# Side-chain swaps in a minibinder against shikimate kinase

The starting design was a 71-residue minibinder that sat with its second helix and first strand against bacterial shikimate kinase.

Target sequence: MSGTRQFHNIALIGFMGTGKSSVGHIVADQLRFSFLDTDELIESRRGKSISAIFSEEGEPAFREYERDLVLELASRNKTVISTGGGLGANTANVASLKEYSFVVCLWASPEKIWDRVRSQTHRPLLREADPLGKIRQLLAAREPFYKEADVLLNTEVRCLKEVAQQVLHQFQLAKTLYR

Starting binder: MTEHERELQRAIDKYDNSFDLIKALAHDPELRRMQERVLGAPSDTVLFRDPDGDLYVILENERGVVALKLK

Predicted complex (target, then binder):
């Protein structure tokens, strides 16, 4: 919808290891916005880890929690929303986020993602026999959904502070374009 | 449009996938050199989708801003 879209929030989508939560905190602080991480909120509300939700209730249950949360967040204002990597890999979720948020995809190559996450033993991906191959597979499958973001930012050549400044800059520009 | 901008425009027009493009802009040495020539120094480069749904490569540094529309 040309020139009629209004947004009061910023949503960060993209694969794990691209710095969404760290960038989101910096952006929220600069704007005096609230910060929200969808994975953490789901875990807090369910009283268990995402890994436990998958094993005890199944992945479809987790995707329903994500969808329900995306719909709930339509009432939020002045919030930076850091999303789990699978949340933005859903056309309906991205479309809903765009109704109330400026959507930024943070991107990095599979190799860079692996370099960033390989020291984090708590991530389920690290239990795969071929983690880099799995990252390649998942990223390739998710890219068609991530491309619907308002902005796509490469995080490989900038530090997190510089990425955050670019998010702020693009948000300010977009607000002038959608007036 | 400068000749450096036209050169970069022709190169980016060859991409039909925004993720292939953002990867190439970051990693392909010739595209990196083309981006530097446009503003005469290293630049920040982003892909931006405007309100009409059109995609742009935006280069920006202390010397200026250049936006190249993808076809």
């Amino acid at each position: 919808m040309s020139g009629t879209r209004q947004f009061h929030n910023i949503a960060l989508i993209g694969f794990m290891g691209t710095g969404k939560s760290s960038v989101g905190h910096i952006v929220a602080d600069q704007l005096r916005f609230s910060f929200l991480d969808t994975d953490e909120l789901i875990e807090s509300r369910r009283g268990k880890s995402i890994s436990a939700i998958f094993s005890e209730e199944g992945e479809p249950a987790f995707r329903e929690y994500e969808r329900d949360l995306v719909l709930e967040l339509a009432s939020r204002n002045k919030t930076v929303i850091s999303t789990g990597g699978g949340l933005g890999a859903n056309t309906a979720n991205v479309a809903s986020l765009k109704e109330y948020s400026f959507v930024v995809c943070l991107w990095a190559s599979p190799e860079k993602i692996w370099d960033r996450v390989r020291s984090q033993t708590h991530r389920p991906l690290l239990r795969e026999a071929d983690p880099l191959g799995k990252i390649r597979q998942l990223l390739a499958a998710r890219e068609p959904f991530y491309k619907e973001a308002d902005v796509l930012l490469n995080t490989e050549v900038r530090c997190l502070k510089e990425v955050a400044q670019q998010v702020l800059h693009q948000f300010q520009l977009a607000k002038t374009l959608y007036r | 449009m400068t000749e450096h901008e036209r050169e970069l425009q022709r190169a980016i027009d060859k991409y039909d996938n925004s993720f292939d493009l953002i990867k190439a802009l970051a990693h392909d040495p010739e595209l990196r050199r083309m981006q530097e020539r446009v503003l005469g120094a290293p630049s920040d480069t982003v892909l931006f989708r405007d309100p009409d749904g059109d995609l742009y490569v935006i280069l920006e540094n202390e010397r200026g801003v250049v936006a190249l529309k993808l076809k």

The helix laid Phe19, Ile22 and Lys23 around target Trp107, while the strand paired its backbone with target Asp150 and Leu152. All structures and binding effects here came from computation, not experiment. Each round altered the baseline, the best binder up to that point.

## Round 1: arginine in place of His27

Binder His27, on the helix, hydrogen-bonded to target Glu156. The predicted verdict on arginine was an equivalent binder, and the baseline stayed. The variant could not be placed reliably, so its contacts were unknown.

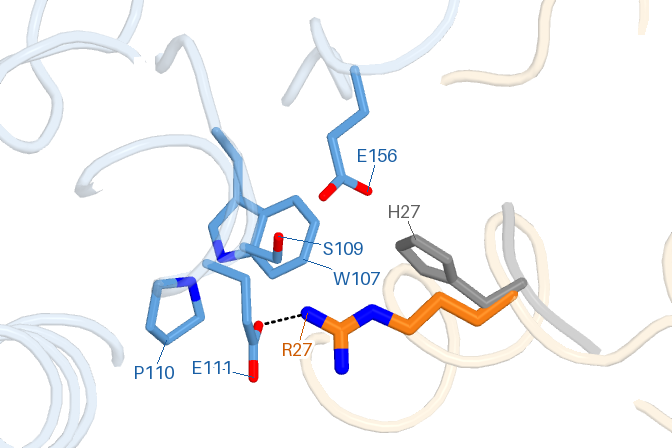
Arginine (orange) in place of His27 (gray), with target residues including Glu156 in blue. Here and below, any dashes link polar atoms that lie close in one sampled model; some don't hold up in repeat predictions, and the text doesn't count them.

## Round 2: tyrosine in place of Pro51

Binder Pro51, in a loop, rested on target Leu177 and Tyr178. In the model, tyrosine appeared to leave the design worse at binding. No dependable pose emerged; perhaps the loop needed proline's compact, rigid ring.

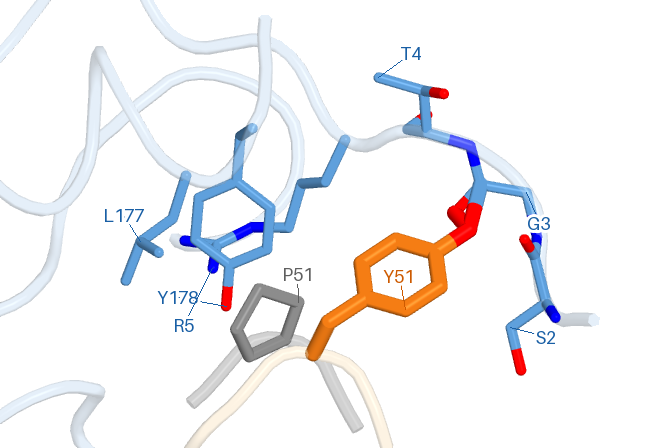
Tyrosine in place of Pro51, with target Leu177 and Tyr178.

## Round 3: tyrosine in place of Asp52

Binder Asp52, in the same loop, hydrogen-bonded to target Ser2. With tyrosine, predicted binding held, and the baseline stayed. The ring found no lasting contact, suggesting that the bond mattered little.

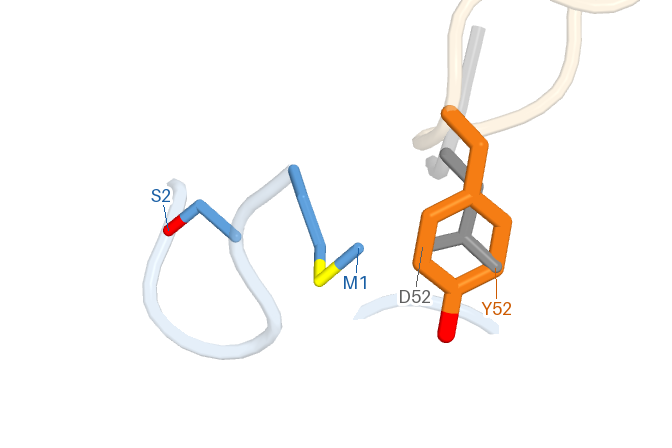
Tyrosine in place of Asp52, with target Met1 and Ser2.

## Round 4: aspartate in place of Phe48

Binder Phe48, on the first strand, lay against target Val151 and Leu177. With aspartate, the modelled hold on the target loosened. The pose was uncertain, but a short acid may have been unwelcome near target Asp150.

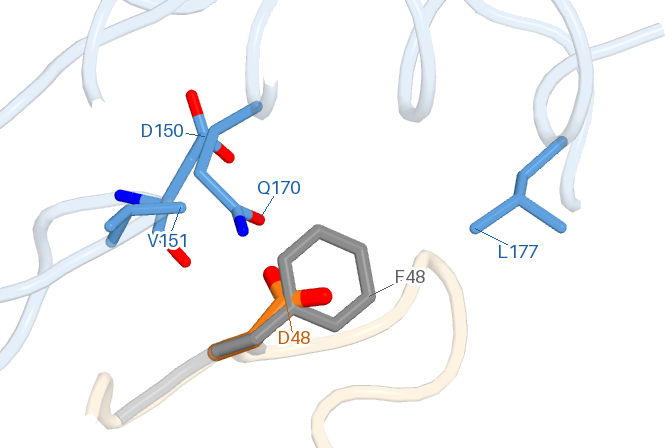
Aspartate in place of Phe48, with target Asp150, Val151 and Leu177.

## Round 5: phenylalanine in place of Leu47

Binder Leu47, on that strand, met target Leu152 through both packing and a backbone hydrogen bond. For predicted binding, phenylalanine was highly beneficial, and it entered the baseline.

Both interactions survived, and the larger ring probably covered Leu152 more fully. Elsewhere, binder Ala26 reached target Trp107 and binder Val46 reached target Gln170, while contacts with target Glu156, Val151 and Ser2 lapsed.

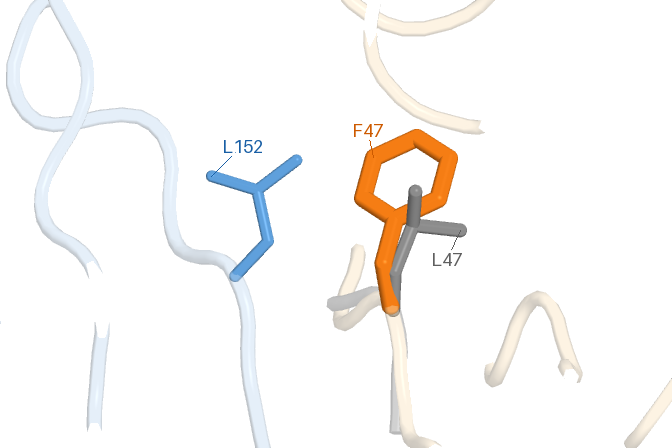
Phenylalanine in place of Leu47, with target Leu152.

## Round 6: glutamate, tryptophan and alanine in place of Ser18, Phe19 and Phe47

On the binder helix, Ser18 grazed target Leu152, and Phe19 nestled among target Trp107, Glu143, Tyr146, Lys147 and Leu152. Binder Phe47 also lay on Leu152. The computed verdict was a severely impaired binder. No trustworthy pose remained. Crowding at 19 or lost packing at 47 was plausible, but no swap could be singled out.

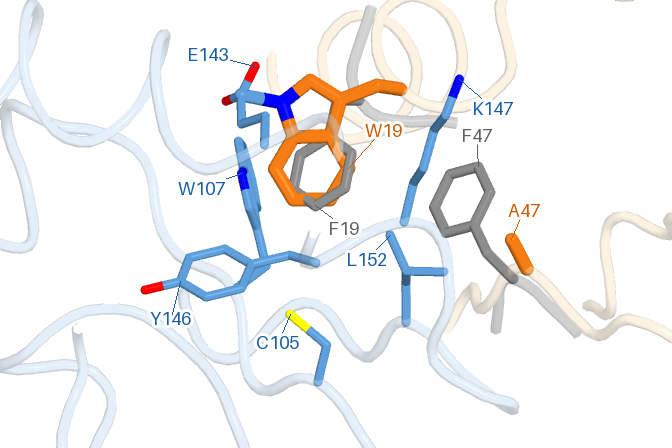
Tryptophan and alanine in place of Phe19 and Phe47, with target Trp107 and Leu152.

## Round 7: glutamate in place of Lys23

Binder Lys23 leaned on target Trp107 and formed a salt bridge with target Glu143. Glutamate appeared to leave the modelled binder worse at binding. It still touched Trp107, but traded the bridge for a like charge near target Glu111, a likely cost. New hydrogen bonds from binder Ser18 to Glu143 evidently did not compensate.

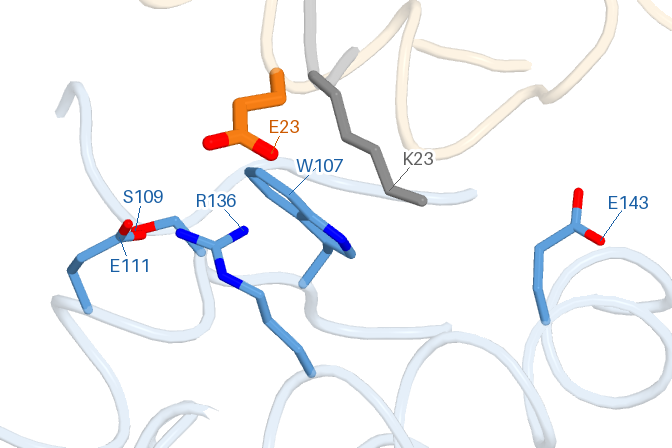
Glutamate in place of Lys23, with target Trp107, Glu111 and Glu143.

## Round 8: leucine, glutamate and glycine in place of Ile22, Lys23 and Ala26

All three binder helix residues touched target Trp107; Ile22 also met target Leu152 and Asn154, and Lys23 bridged to target Glu143. Predicted binding improved, and the three swaps joined the baseline.

Leu22 lay against Trp107 and Asn154, Gly26 skimmed target Asn154 and Val157, and Glu23 again sat near target Glu111. Binder Ser18 bonded to Glu143, as in round 7. Since glutamate alone had hurt, the gain presumably involved one or both companion swaps, perhaps by letting the helix settle differently.

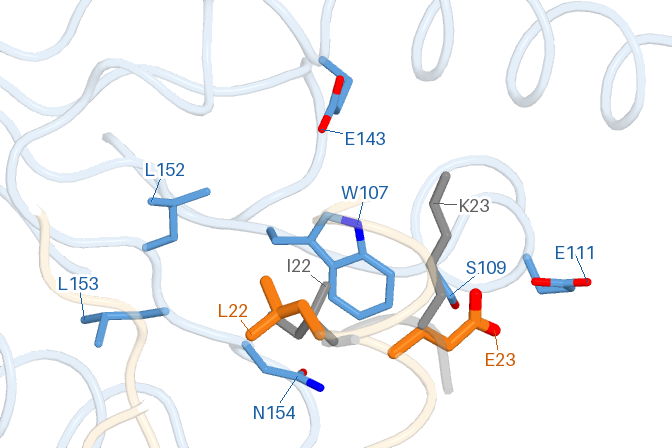
Leucine and glutamate in place of Ile22 and Lys23, with target Trp107, Glu111 and Asn154.

## Round 9: isoleucine in place of Phe19

Binder Phe19 now occupied a pocket of target Trp107, Leu139, Glu143, Tyr146 and Leu152. With isoleucine, the predicted hold loosened sharply. Only Trp107 and Glu143 stayed within its reach, suggesting that a shorter, branched chain could not fill the ring's space.

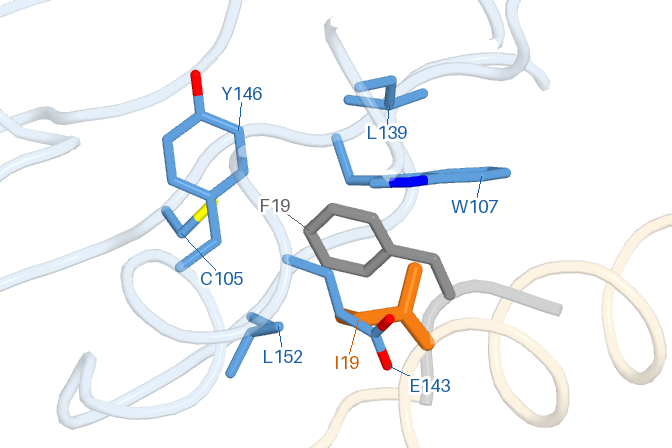
Isoleucine in place of Phe19, with target Trp107, Tyr146 and Leu152.

## Round 10: lysine in place of Phe48

By now, binder Phe48 rested only on target Leu177. For computed binding, lysine was neutral, and it was not kept. It hydrogen-bonded to target Gln170, possibly offsetting the lost packing without bringing aspartate's negative charge.

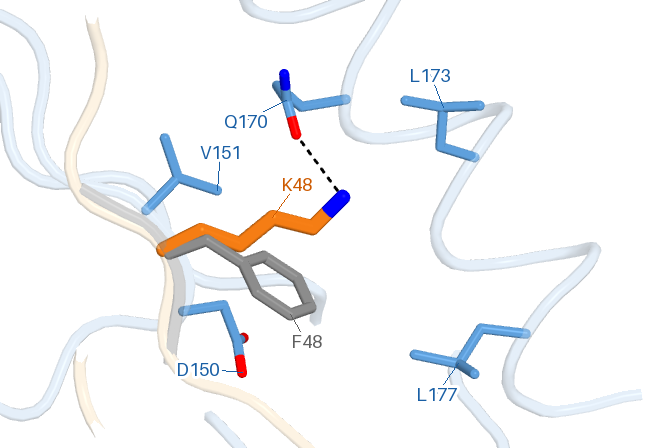
Lysine in place of Phe48, with target Gln170 and Leu177.

## Round 11: glutamate in place of Asp52

Binder Asp52 only brushed target Ser2. Glutamate gave an equivalent binder by prediction, so the baseline stood. Like tyrosine, it made no persistent contact, as might be expected at the interface's edge.

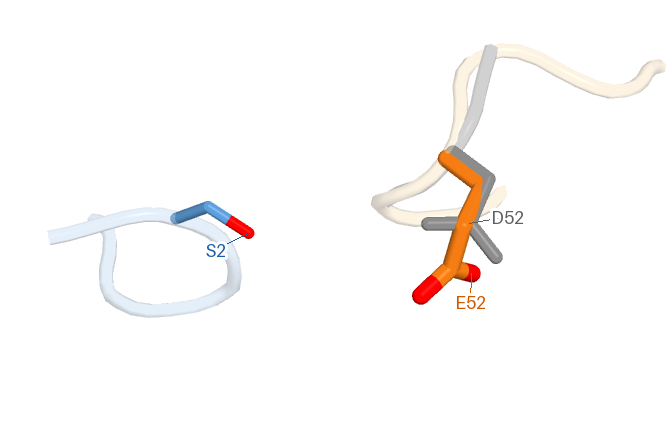
Glutamate in place of Asp52, with target Ser2.

## Round 12: tyrosine in place of Phe47

Binder Phe47 covered target Leu152 and paired with its backbone. In the model, tyrosine appeared to make binding far worse. Its placement was unresolved, but the added hydroxyl may have been costly to bury in a nonpolar spot.

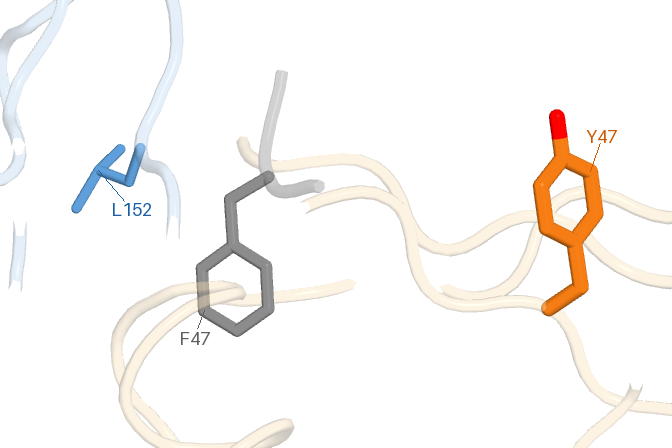
Tyrosine in place of Phe47, overlaid on the earlier pose, with target Leu152.

## Round 13: phenylalanine in place of Leu22

Binder Leu22 touched target Trp107 and Asn154. With phenylalanine, predicted binding worsened. The ring kept both neighbours and added target Leu152 and Leu153, so the contacts did not explain the decline.

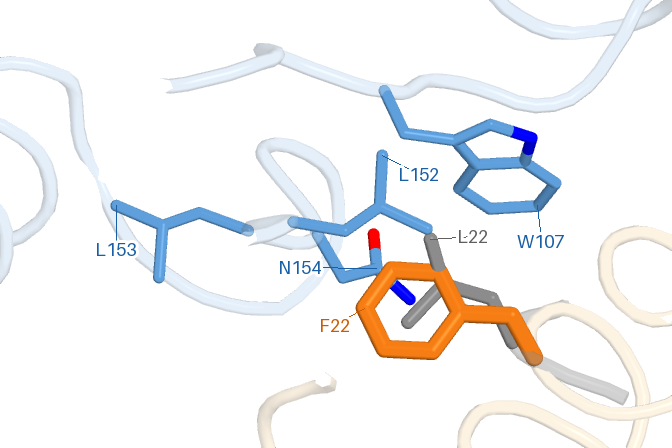
Phenylalanine in place of Leu22, with target Trp107, Leu152, Leu153 and Asn154.

## Round 14: proline in place of Ser18

Binder Ser18 hydrogen-bonded to target Glu143 through both backbone and side chain. With proline, the modelled hold tightened, and the swap entered the baseline.

Proline gave up those bonds and rested on target Lys147. Binder Phe19 exchanged target Leu139 for Cys105 and Lys147, and binder Arg49 bonded to the backbone of target Ala149. Proline may have stiffened this end of the helix and seated Phe19 better.

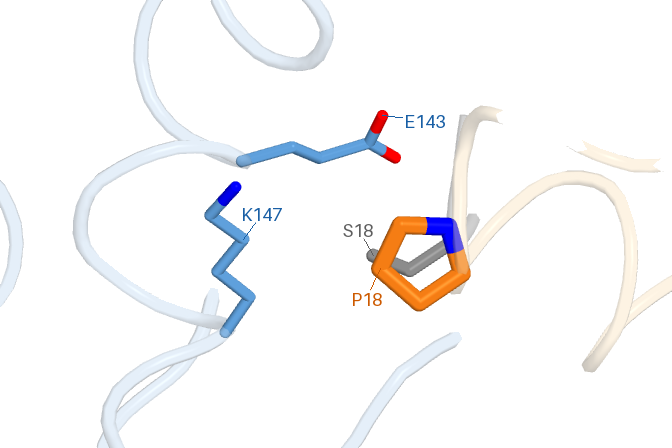
Proline in place of Ser18, with target Glu143 and Lys147.

## Round 15: tyrosine in place of Phe19

Binder Phe19 was surrounded by target Cys105, Trp107, Glu143, Tyr146, Lys147 and Leu152. For predicted binding, tyrosine was strongly detrimental. It hydrogen-bonded to the backbones of Glu143 and Lys147 but lost Cys105 and Tyr146, and binder Pro18 left Lys147. Satisfying the hydroxyl probably displaced the ring.

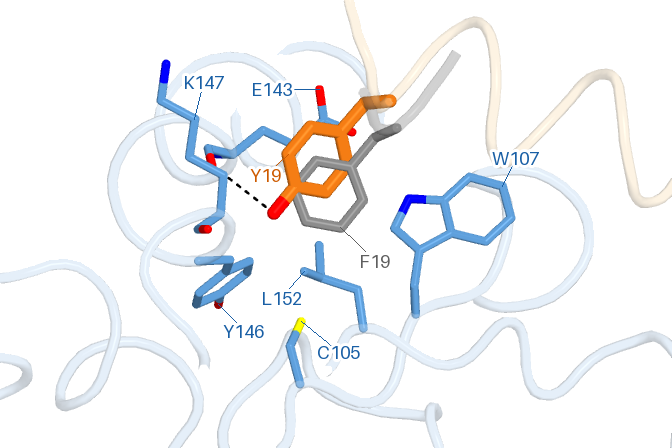
Tyrosine in place of Phe19, with target Cys105, Glu143, Tyr146 and Lys147.

## Round 16: arginine, aspartate and leucine in place of Glu23, Thr45 and Val46

Binder Glu23 lay on target Trp107. On the binder strand, Thr45 grazed target Arg158, and Val46 met target Leu153 and Gln166. The predicted verdict was a greatly impaired binder.

Yet Arg23 formed a salt bridge with target Glu143, Asp45 made a backbone hydrogen bond to Arg158, and Leu46 added target Gln170. Meanwhile, binder Phe19 lost target Cys105, and binder His27 lost target Glu156. The helix may have shifted, though no single swap could be blamed.

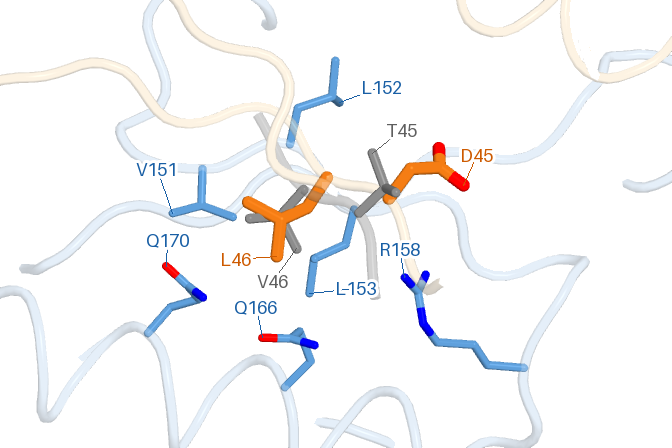
Aspartate and leucine in place of Thr45 and Val46, with target Leu153, Arg158 and Gln170.

## Round 17: lysine in place of Phe19, leucine in place of Pro51 and Glu60

Binder Phe19 filled its pocket, and Pro51 touched target Gly3, Leu177 and Tyr178. Glu60, on the binder's second strand, hydrogen-bonded to target His169. Together, the swaps appeared to leave modelled binding far worse. No reliable pose resulted. A charge in the pocket was a plausible cause, but the effects could not be separated.

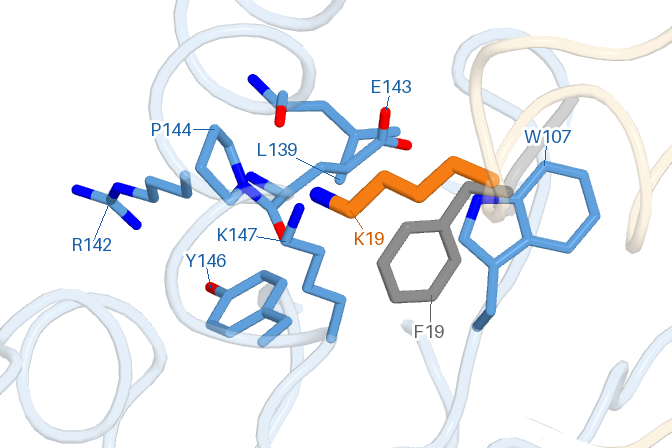
Lysine in place of Phe19, overlaid on the earlier pose, with target Trp107, Glu143 and Tyr146.

## The resulting design

The best design came from round 14 and was predicted to bind far better than the start. It carried the new residues Pro18, Leu22, Glu23, Gly26 and Phe47.

Final binder: MTEHERELQRAIDKYDNPFDLLEALGHDPELRRMQERVLGAPSDTVFFRDPDGDLYVILENERGVVALKLK

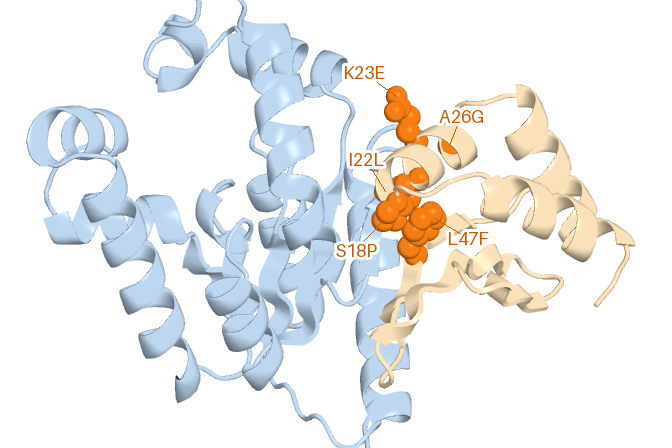
The final complex, with the target pale blue, the binder pale orange and changed side chains as orange spheres.

## What the target wanted

The predictions favored phenylalanine at two binder positions: 19, in the pocket by target Trp107 and Tyr146, and 47, over target Leu152 where the strands paired. They also favored proline at 18 and, as a set, Leu22, Glu23 and Gly26. Binder Asp44, bridging to target Arg158, and Arg49, bonding to the target backbone, lent polar contacts but were never varied.

The predictions argued against tyrosine at 19, 47 or 51, isoleucine at 19, phenylalanine at 22, aspartate at 48 and glutamate at 23 on its own. Positions 27 and 52 tolerated the swaps tried, and 48 accepted lysine. Overall, they favored snug nonpolar packing, and extra hydrogen bonds or salt bridges did not reliably help.